# Side-chain changes in a minibinder against a UTRA domain

Target, a UTRA domain-containing protein from uncultured Fretibacterium sp.: MGMEPDSVVLRSGSFEAPKSVSKFLRVPLGTSIFHAVRLRRLDEEPLLLEYVYLSEAAFPGISDRTLSSSSLYSVLEEEYGADLSVGQETISVTYVDAWEARHLRVSEGSPAFFVRSVVTDGGGTPVEYCKSVIRSDRLRLIYHNAACREEEA

Starting design, an 88-residue minibinder: MKSKLTLELEGKGYTATIRSRRDEETGNELLQVIIRSDNPEEIDLLRTLLKVAAMQLEDENGKQLPAEFKIEKKDDKTLILNIDVYPQ

Computed backbone of the complex, before any changes:
């Protein structure tokens, strides 16, 4: 890959689970959970805001860690042995608020992709809830079909 | 000469050579790319970006191609993106 990824941690710490987080992590309302907000970038261009919520029961001590801009998933996988590949995801559209727009360098109210995921452990217990707000205006996937060009030559 | 996928951001891009074949039963064109990186944060970021970018897959002329996709994280260092492009 020719571009340099990084992340900026905008918030992190231990918080009481609000209603939506309580629902997706299947913990009682007000349960203490780890929460972080990261601005994910590529060559310093903002791409997405990531809102992560972790079960402190599944990740003991995670709230006491000082996270660098690029270490969260390394810590979860390497130090806690987490398998973050099992879960459910949905994709929809959201509209960015003023705070999100400032960080993503888009206009307030711009449409963005909204990805919601819940990762579960081997017993089906949710351990991570993640929301991502992804700018839609600069990201393209382009298929270059060699067969068509080869015939023209 | 091989088919390629480009993931483009702000006019900069990642390009990968891909395998493609036609599914005789459906007529779909099946595309596969395998992405490897020693950086777990890069793998996680690319998984997220490709998931949404594949919803708006384009040809070289900017025409949106109707397709379905699946992204699989094979391990901490490997993503597999499979795309079924519907016949035009």
């Amino acid at each position: 890959m020719g571009m340099e990824p990084d992340s900026v941690v905008l918030r992190s710490g231990s918080f009481e689970a609000p209603k939506s987080v309580s629902k997706f992590l299947r913990v009682p309302l007000g349960t203490s959970i780890f929460h972080a907000v990261r601005l994910r970038r590529l060559d310093e261009e903002p791409l997405l805001l990531e809102y992560v919520y972790l079960s402190e029961a599944a990740f003991p001590g995670i709230s006491d860690r000082t996270l660098s801009s690029s270490s969260l998933y390394s810590v979860l996988e390497e130090e806690y042995g987490a398998d973050l590949s099992v879960g459910q995801e949905t994709i929809s559209v959201t509209y960015v608020d003023a705070w999100e727009a400032r960080h993503l360098r888009v206009s307030e109210g711009s449409p963005a992709f909204f990805v919601r995921s819940v990762v579960t452990d081997g017993g089906g217990t949710p351990v991570e809830y993640c929301k991502s707000v992804i700018r839609s205006d600069r990201l393209r996937l382009i298929y270059h079909n060699a067969a068509c060009r080869e015939e023209e030559a | 000469m091989k088919s390629k996928l480009t993931l483009e951001l702000e006019g900069k891009g990642y390009t990968a050579t891909i395998r493609s074949r036609r599914d005789e039963e459906t007529g779909n064109e099946l595309l596969q790319v395998i992405i490897r990186s020693d950086n777990p944060e890069e793998i996680d970021l690319l998984r997220t970006l490709l998931k949404v970018a594949a919803m708006q897959l384009e040809d070289e002329n900017g025409k949106q191609l109707p397709a379905e996709f699946k992204i699989e994280k094979k391990d901490d260092k490997t993503l597999i993106l499979n795309i079924d492009v519907y016949p035009q």

The site centred on a target strand running from Leu139 to His144, with which the binder's first strand formed backbone hydrogen bonds. The binder's helix lay across a neighbouring hydrophobic surface that included target Leu47, Ile91, Phe113 and Ile134. Charged target residues bordered these regions, among them Arg38, Arg40, Asp43, Glu45, Glu89, Arg138 and Arg140.

All structures and effects described here came from computation, and none was measured in an experiment. Each design was made from, and compared with, the best one so far, called the working design.

## Design 1: L49I, K51R

Together, L49I and K51R were expected to leave affinity about the same. In the binder's helix, Leu49 had touched target Leu47 and Leu139, whereas isoleucine reached only Leu47. Arginine at 51 preserved the lysine's salt bridge to target Glu89 and added contact with Ile91. Both changes conserved the side chain's character, which may explain the neutral result. Neither was kept.

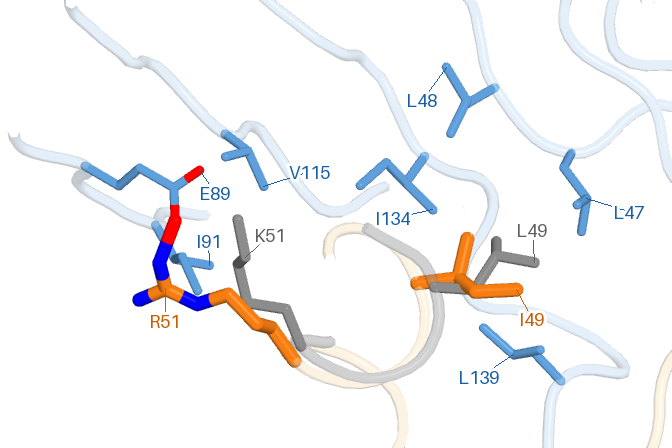
L49I and K51R near target Leu47, Glu89, Ile91 and Leu139, with old side chains in gray, new ones in orange and target residues in blue. Here and below, any dashes link polar atoms that lie close in one sampled model; some don't hold up in repeat predictions, and the text doesn't count them.

## Design 2: E41R, R47E

The charge reversals E41R and R47E were expected to reduce affinity sharply, and the complex could not be modelled reliably. Glu41, in the binder's helix, had formed salt bridges with target Arg38 and Arg40 and hydrogen bonds to the backbone of Leu72 and Tyr73. Binder Arg47 had no consistent target contact. A positive charge facing the target's arginines was the likelier problem, although the changes were not separated. Both were discarded.

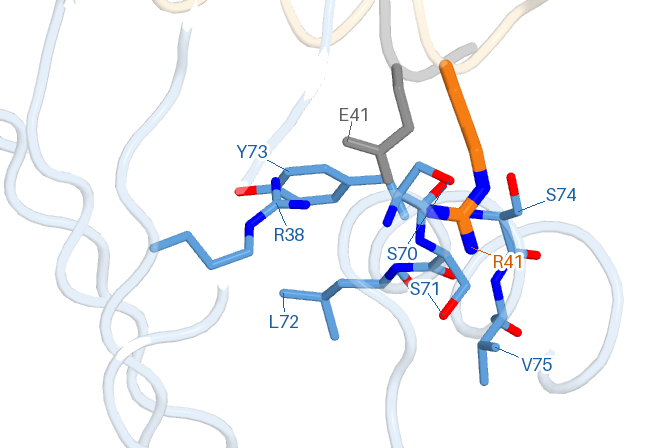
E41R, overlaid on the earlier design's pose, near target Arg38, Ser70, Leu72 and Tyr73.

## Design 3: L9F, L49Y, L57M

A reduction in affinity was expected from L9F, L49Y and L57M. On the binder's first strand, Phe9 gave up the leucine's contact with target Leu42 and added Glu45, Arg135 and Leu139. Tyr49 gained target Ile134, and Met57 stayed against Leu141. Elsewhere, binder Glu41 lost its salt bridge to target Arg38. The larger rings touched more of the target but may have disturbed the fit around them. The starting sequence remained the working design.

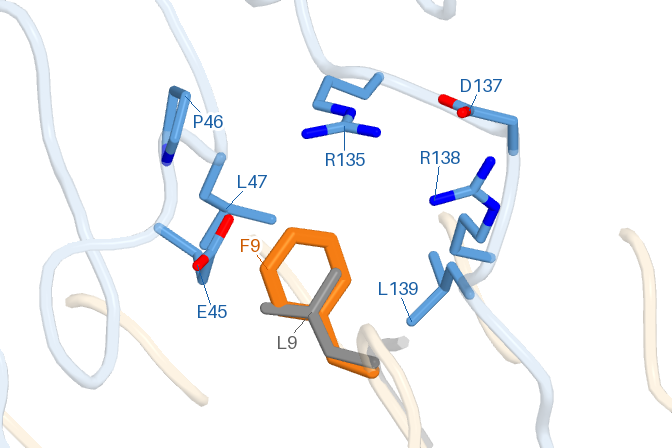
L9F among target Glu45, Leu47, Arg135, Arg138 and Leu139.

## Design 4: E29I

On its own, E29I was expected to reduce affinity greatly. Glu29, on the binder's fourth strand, had rested against target Tyr143 and hydrogen-bonded to it, a bond that an isoleucine side chain cannot make. That bond may have mattered in this particular sequence, but with no dependable model of the new complex, the cause stayed uncertain. The change was dropped.

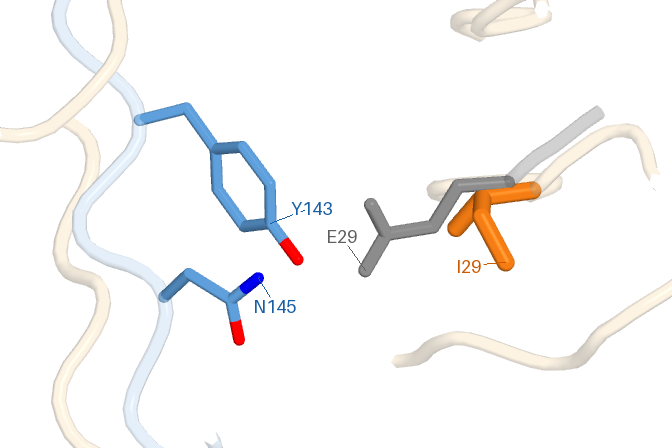
E29I beside target Tyr143 and Asn145, with the variant superimposed on the earlier design's pose.

## Design 5: E8K, E29A

Combining E8K with E29A was expected to reduce affinity severely and left the binder's placement unresolved. Binder Glu8 had held target Arg140 through both a backbone hydrogen bond and a salt bridge, so lysine would have replaced attraction with repulsion. Alanine at 29 also removed the group that bonded to target Tyr143. Either change could have contributed, and neither was retained.

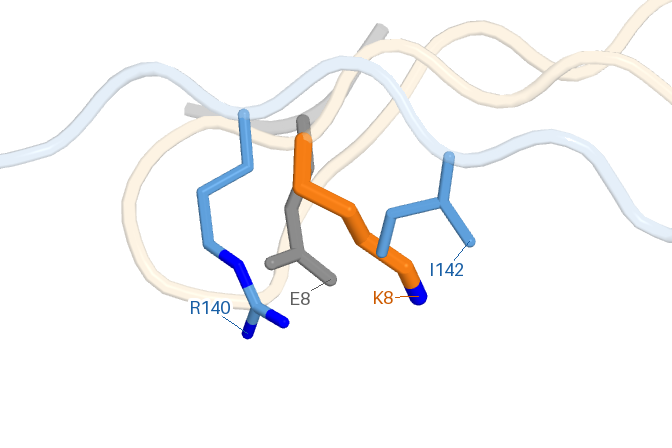
E8K next to target Arg140 and Ile142.

## Design 6: V85I

With V85I, affinity was expected to stay essentially unchanged. Val85, on the binder's sixth strand, had made no lasting contact with the target, and the slightly longer isoleucine reached target Tyr143. Binder Leu5, Ile18, Leu31 and Leu65 already surrounded that ring, so another neighbour perhaps added little. The working design kept its valine.

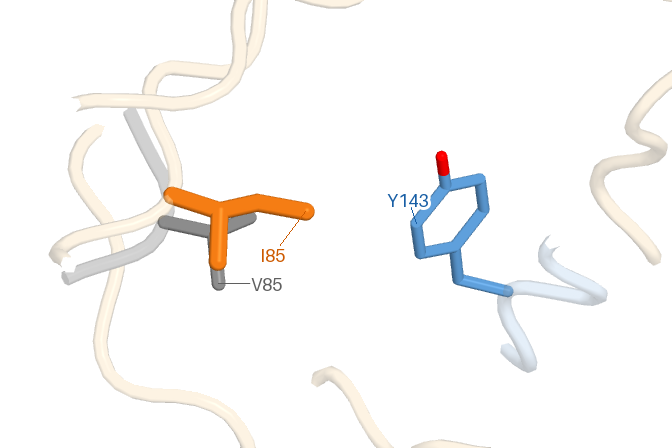
V85I and target Tyr143.

## Design 7: L9D

The single change L9D was expected to reduce affinity by a wide margin, and no credible binding arrangement emerged. Binder Leu9 had sat against target Leu42, Leu47 and Arg138. Aspartate probably carried a heavy cost for shedding water between the two leucines, one that the nearby arginine could not repay. It was not adopted.

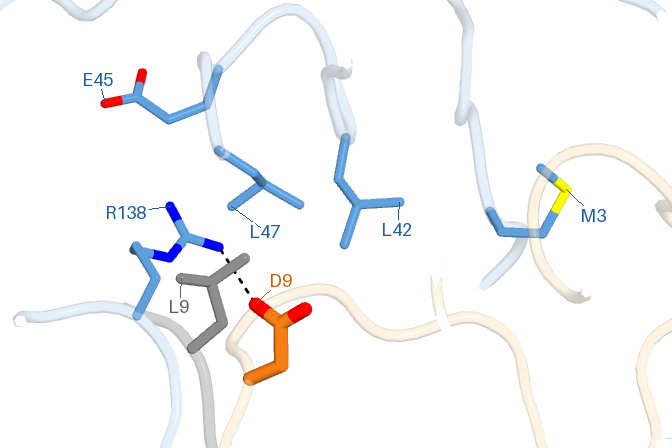
L9D near target Leu42, Glu45, Leu47 and Arg138.

## Design 8: K2Q, L5K, E41M

For K2Q, L5K and E41M together, the expectation was greatly reduced affinity, with the complex too uncertain to inspect. Binder Lys2 had only grazed target Ala146. Leu5, however, had lain against target Leu141 and Tyr143, where a charge would probably be unwelcome, and methionine could not reproduce Glu41's salt bridges to target Arg38 and Arg40. Those two changes were the plausible causes, and the whole set was abandoned.

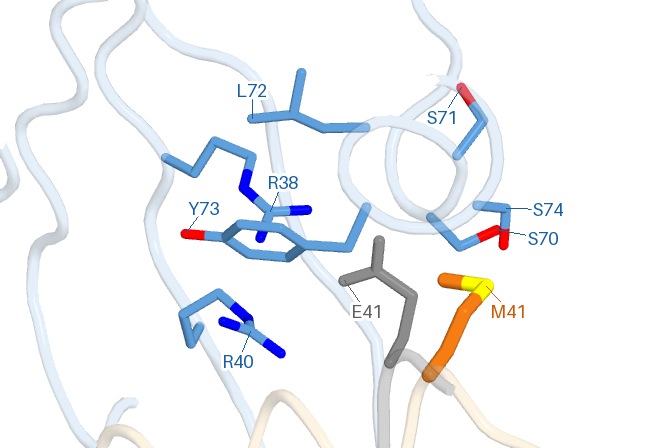
E41M, placed on the earlier design's pose, near target Arg38, Arg40, Ser70 and Tyr73.

## Design 9: E10F, S20K

The pair E10F and S20K was expected to enhance affinity. Glu10, in the loop after the binder's first strand, had formed a salt bridge with target Arg138 but also sat near the like charge of Glu45. Phenylalanine kept the backbone bond to Arg138 and lay against Glu45, Leu47, Arg135 and Arg138. Relief of repulsion and broader packing may have outweighed the lost salt bridge.

On the binder's third strand, Ser20 had only brushed target Tyr143, while Lys20 hydrogen-bonded to Asn145. The benefit could not be assigned to one change, and both entered the working design.

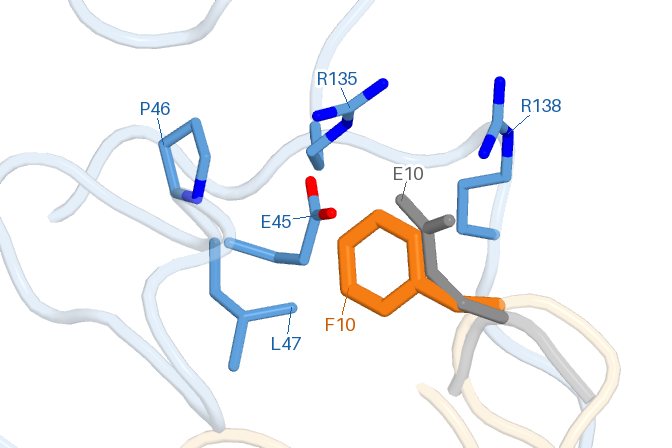
E10F among target Glu45, Leu47, Arg135 and Arg138.

## Design 10: L5S, I18R, E58M

A steep reduction in affinity was expected for L5S, I18R and E58M. Binder Ser5 and Arg18 each hydrogen-bonded to target Tyr143, but they replaced hydrophobic side chains, and position 5 lost contact with Leu141. Met58 kept the backbone bonds to target Leu141 and Tyr143 without the glutamate's salt bridge to Arg140. Binder Lys4 also lost its backbone bond to target His144. The new polar bonds apparently did not compensate, and the changes were set aside.

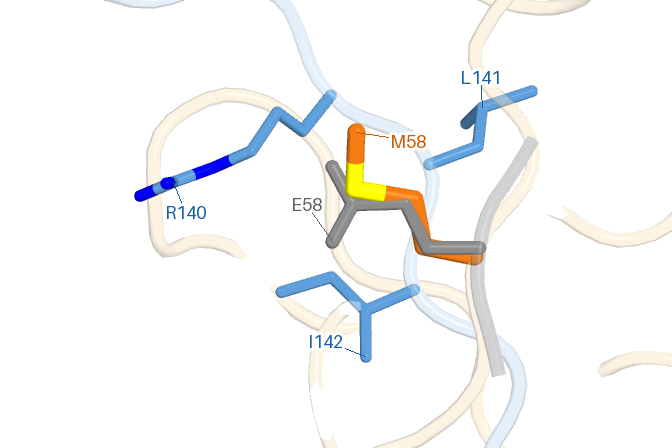
E58M alongside target Arg140, Leu141 and Ile142.

## Design 11: K2A, Y14W

Affinity was expected to be reduced by K2A and Y14W. Binder position 2 remained only marginally in touch with target Ala146. On the second strand, Tyr14 had contacted target Met1 and Met3, but tryptophan kept only Met1, and binder Glu42 lost its hydrogen bond to the Met3 backbone. The larger ring may have fitted the target's N-terminus less well. Neither change was carried forward.

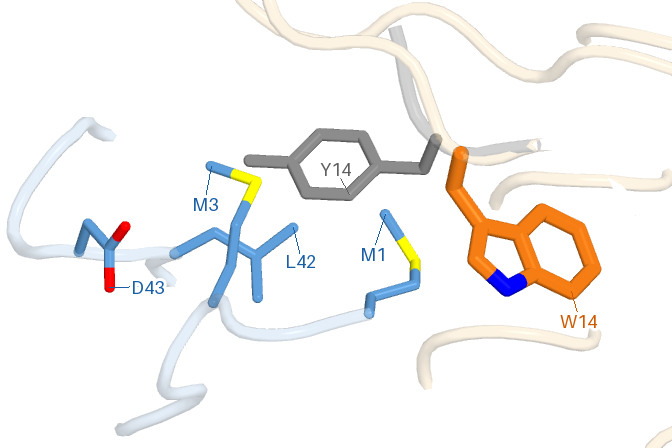
Y14W near target Met1, Met3, Leu42 and Asp43.

## Design 12: L5I, E8R, E60L

L5I, E8R and E60L were together expected to reduce affinity drastically, and the prediction settled on no clear complex. Arginine at binder position 8 would have faced target Arg140, the same charge conflict suspected in Design 5. Leucine at 60 could not keep the glutamate's hydrogen bond to target His144, and isoleucine at 5 altered the shape offered to Leu141 and Tyr143. Their individual shares were unknown, and all were discarded.

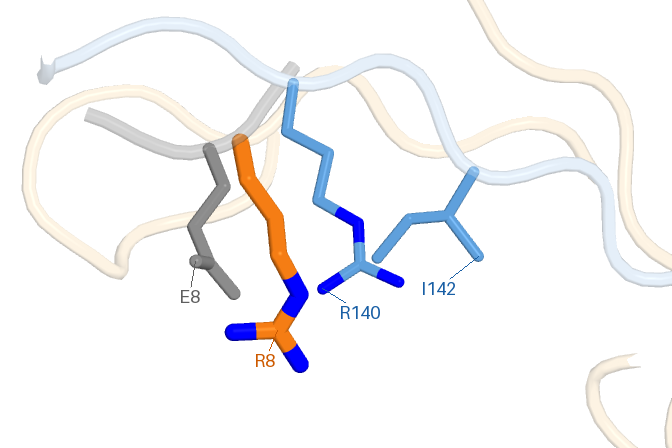
E8R beside target Arg140 and Ile142.

## Design 13: L9V

Shortening one side chain through L9V was expected to enhance affinity. In the working design, binder Leu9 had touched target Met3, Leu42 and Leu139, whereas valine sat against Leu42 and Leu47. Binder Tyr14 also gained contact with target Leu42. Valine favors strands and, unlike the earlier aspartate and phenylalanine, is both hydrophobic and compact, which may have suited the space next to binder Phe10. This became the working design.

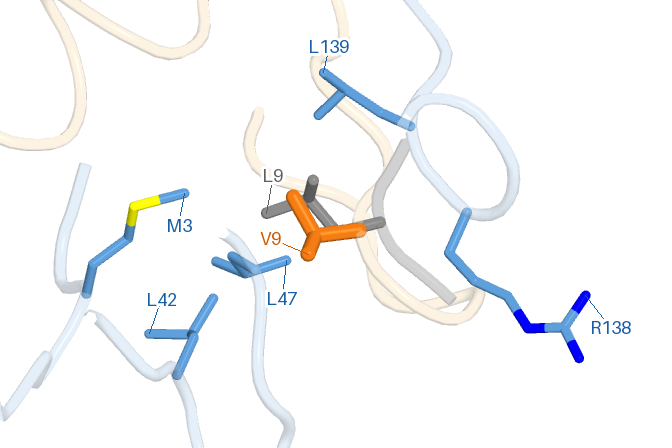
L9V among target Met3, Leu42, Leu47 and Leu139.

## Design 14: L5F, E41R, E42I

The changes L5F, E41R and E42I were expected to reduce affinity substantially. Binder Phe5 kept the contacts with target Leu141 and Tyr143. Arg41 lost the salt bridges to target Arg38 and Arg40 and touched Pro5 instead. Ile42 stayed against target Met3 and Pro5 but lacked the glutamate's hydrogen bonds to the backbone of Met1, Gly2 and Met3. As in Design 2, the charge reversal was the leading suspect. The working design stood.

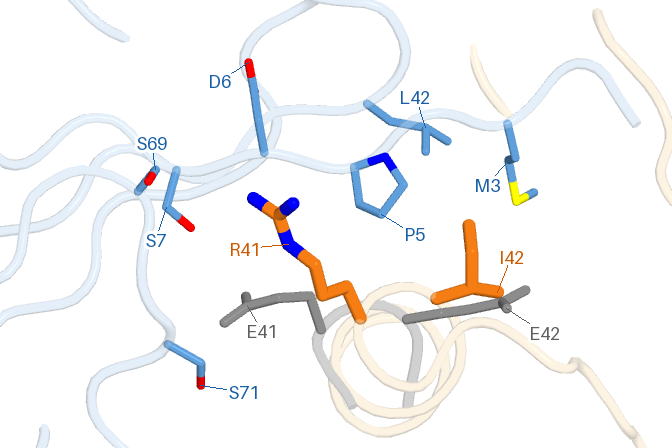
E41R and E42I near target Met3, Pro5, Ser7 and Leu42.

## Design 15: S3D, E29I, E42L

Taken together, S3D, E29I and E42L were expected to enhance affinity. Binder Asp3 kept the serine's hydrogen bond to the backbone of target Ala146, added one to Tyr143 and touched Asn145. Ile29 lost the glutamate's bond to Tyr143 and scarcely reached the ring. In the helix, binder Leu42 gave up the bonds to the target's N-terminal backbone while staying against Met3 and Pro5, both suitable partners for a hydrophobic side chain.

E29I alone had been very unfavorable in Design 4. Here Asp3 may have taken over as the polar partner of Tyr143, although other parts of the sequence also differed. All three changes were carried forward.

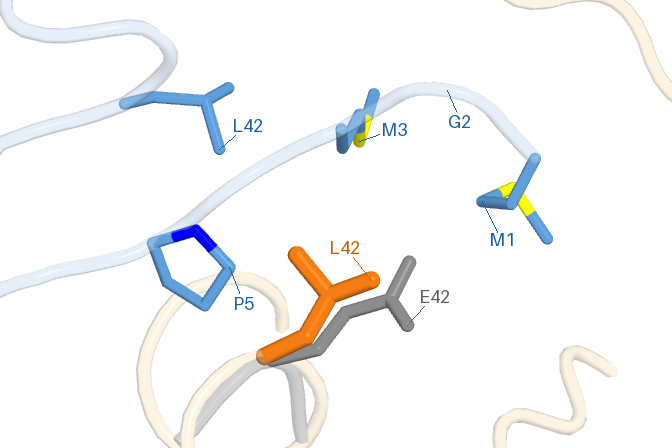
E42L against target Met1, Gly2, Met3 and Pro5.

## Design 16: V52L, E58D

Greatly reduced affinity was expected from V52L and E58D. Binder Leu52 added target Ile91 to the valine's contacts with Phe113 and Ile134, and Asp58 retained the salt bridge to Arg140 and the backbone bonds. However, binder Thr48 lost target Leu48 and Ile134, and Val9 lost target Leu42. Extra bulk may have shifted the helix, or the shorter acid may have strained its loop, but the contacts did not fully explain so large an effect. Both changes were dropped.

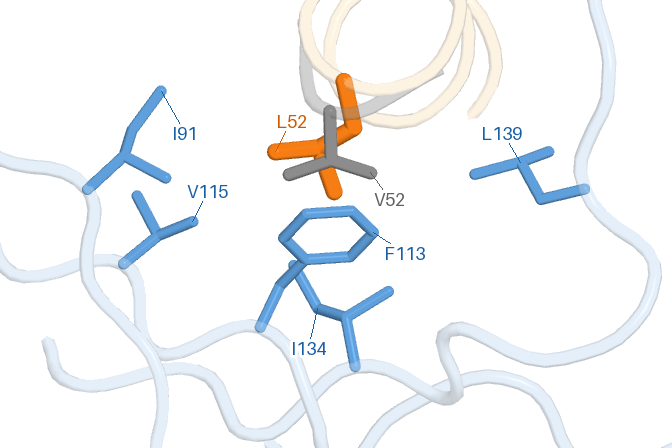
V52L among target Ile91, Phe113, Val115 and Ile134.

## Design 17: L45E

L45E was expected to reduce affinity heavily, leaving no trustworthy model of the bound state. Leu45, in the binder's helix, had lain against target Arg40 and Leu42. Despite the arginine's opposite charge, the position apparently called for nonpolar packing, and glutamate would also have sat close to binder Glu41. The leucine was retained.

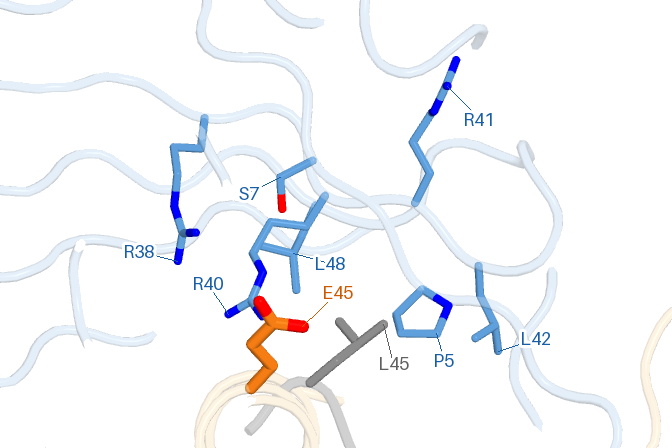
L45E, superimposed on the earlier design's pose, near target Arg38, Arg40 and Leu42.

## The final design

Design 15 was the best overall, carrying S3D, L9V, E10F, S20K, E29I and E42L. It was expected to enhance affinity greatly over the start, and its interface was predicted with confidence.

Final sequence: MKDKLTLEVFGKGYTATIRKRRDEETGNILLQVIIRSDNPELIDLLRTLLKVAAMQLEDENGKQLPAEFKIEKKDDKTLILNIDVYPQ

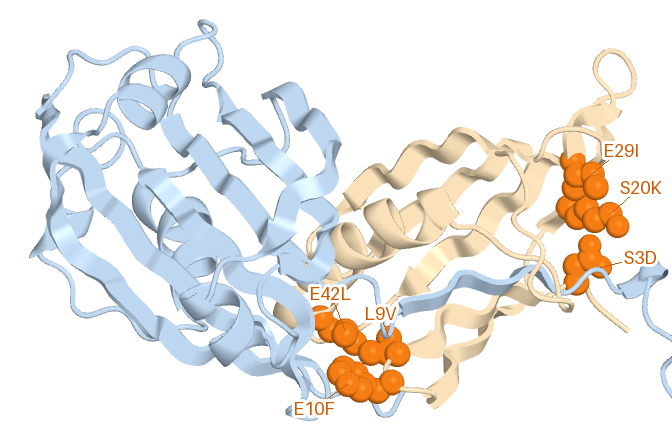
The whole final complex, with the target in pale blue, the binder in pale orange and side chains that differ from the start as orange spheres.

## What this target wanted from a binder

The predictions favored backbone pairing of binder positions 4, 6, 8 and 10 with target His144, Ile142, Arg140 and Arg138. Between these, the best design used leucines at 5 and 7 and a compact valine at 9. Phe10 near target Glu45 and Leu47 was favored together with Lys20 at Asn145. Target Tyr143 appeared to want hydrophobic neighbours plus a polar partner, supplied by binder Glu29 or Asp3.

Along the binder's helix, the favored arrangement placed Leu42, Leu45, Leu49, Val52 and Met55 against the target's nonpolar patches. Glutamate at binder 41 faced target Arg38 and Arg40, and glutamates at 8 and 58 faced Arg140.

The predictions argued against charge at binder 9 or 45 and, less directly because other changes came along, against positive residues at 8 or 41, polar ones at 5, and added bulk at 14, 49 or 52. A matching shape and charge appeared to matter more than reaching additional target residues.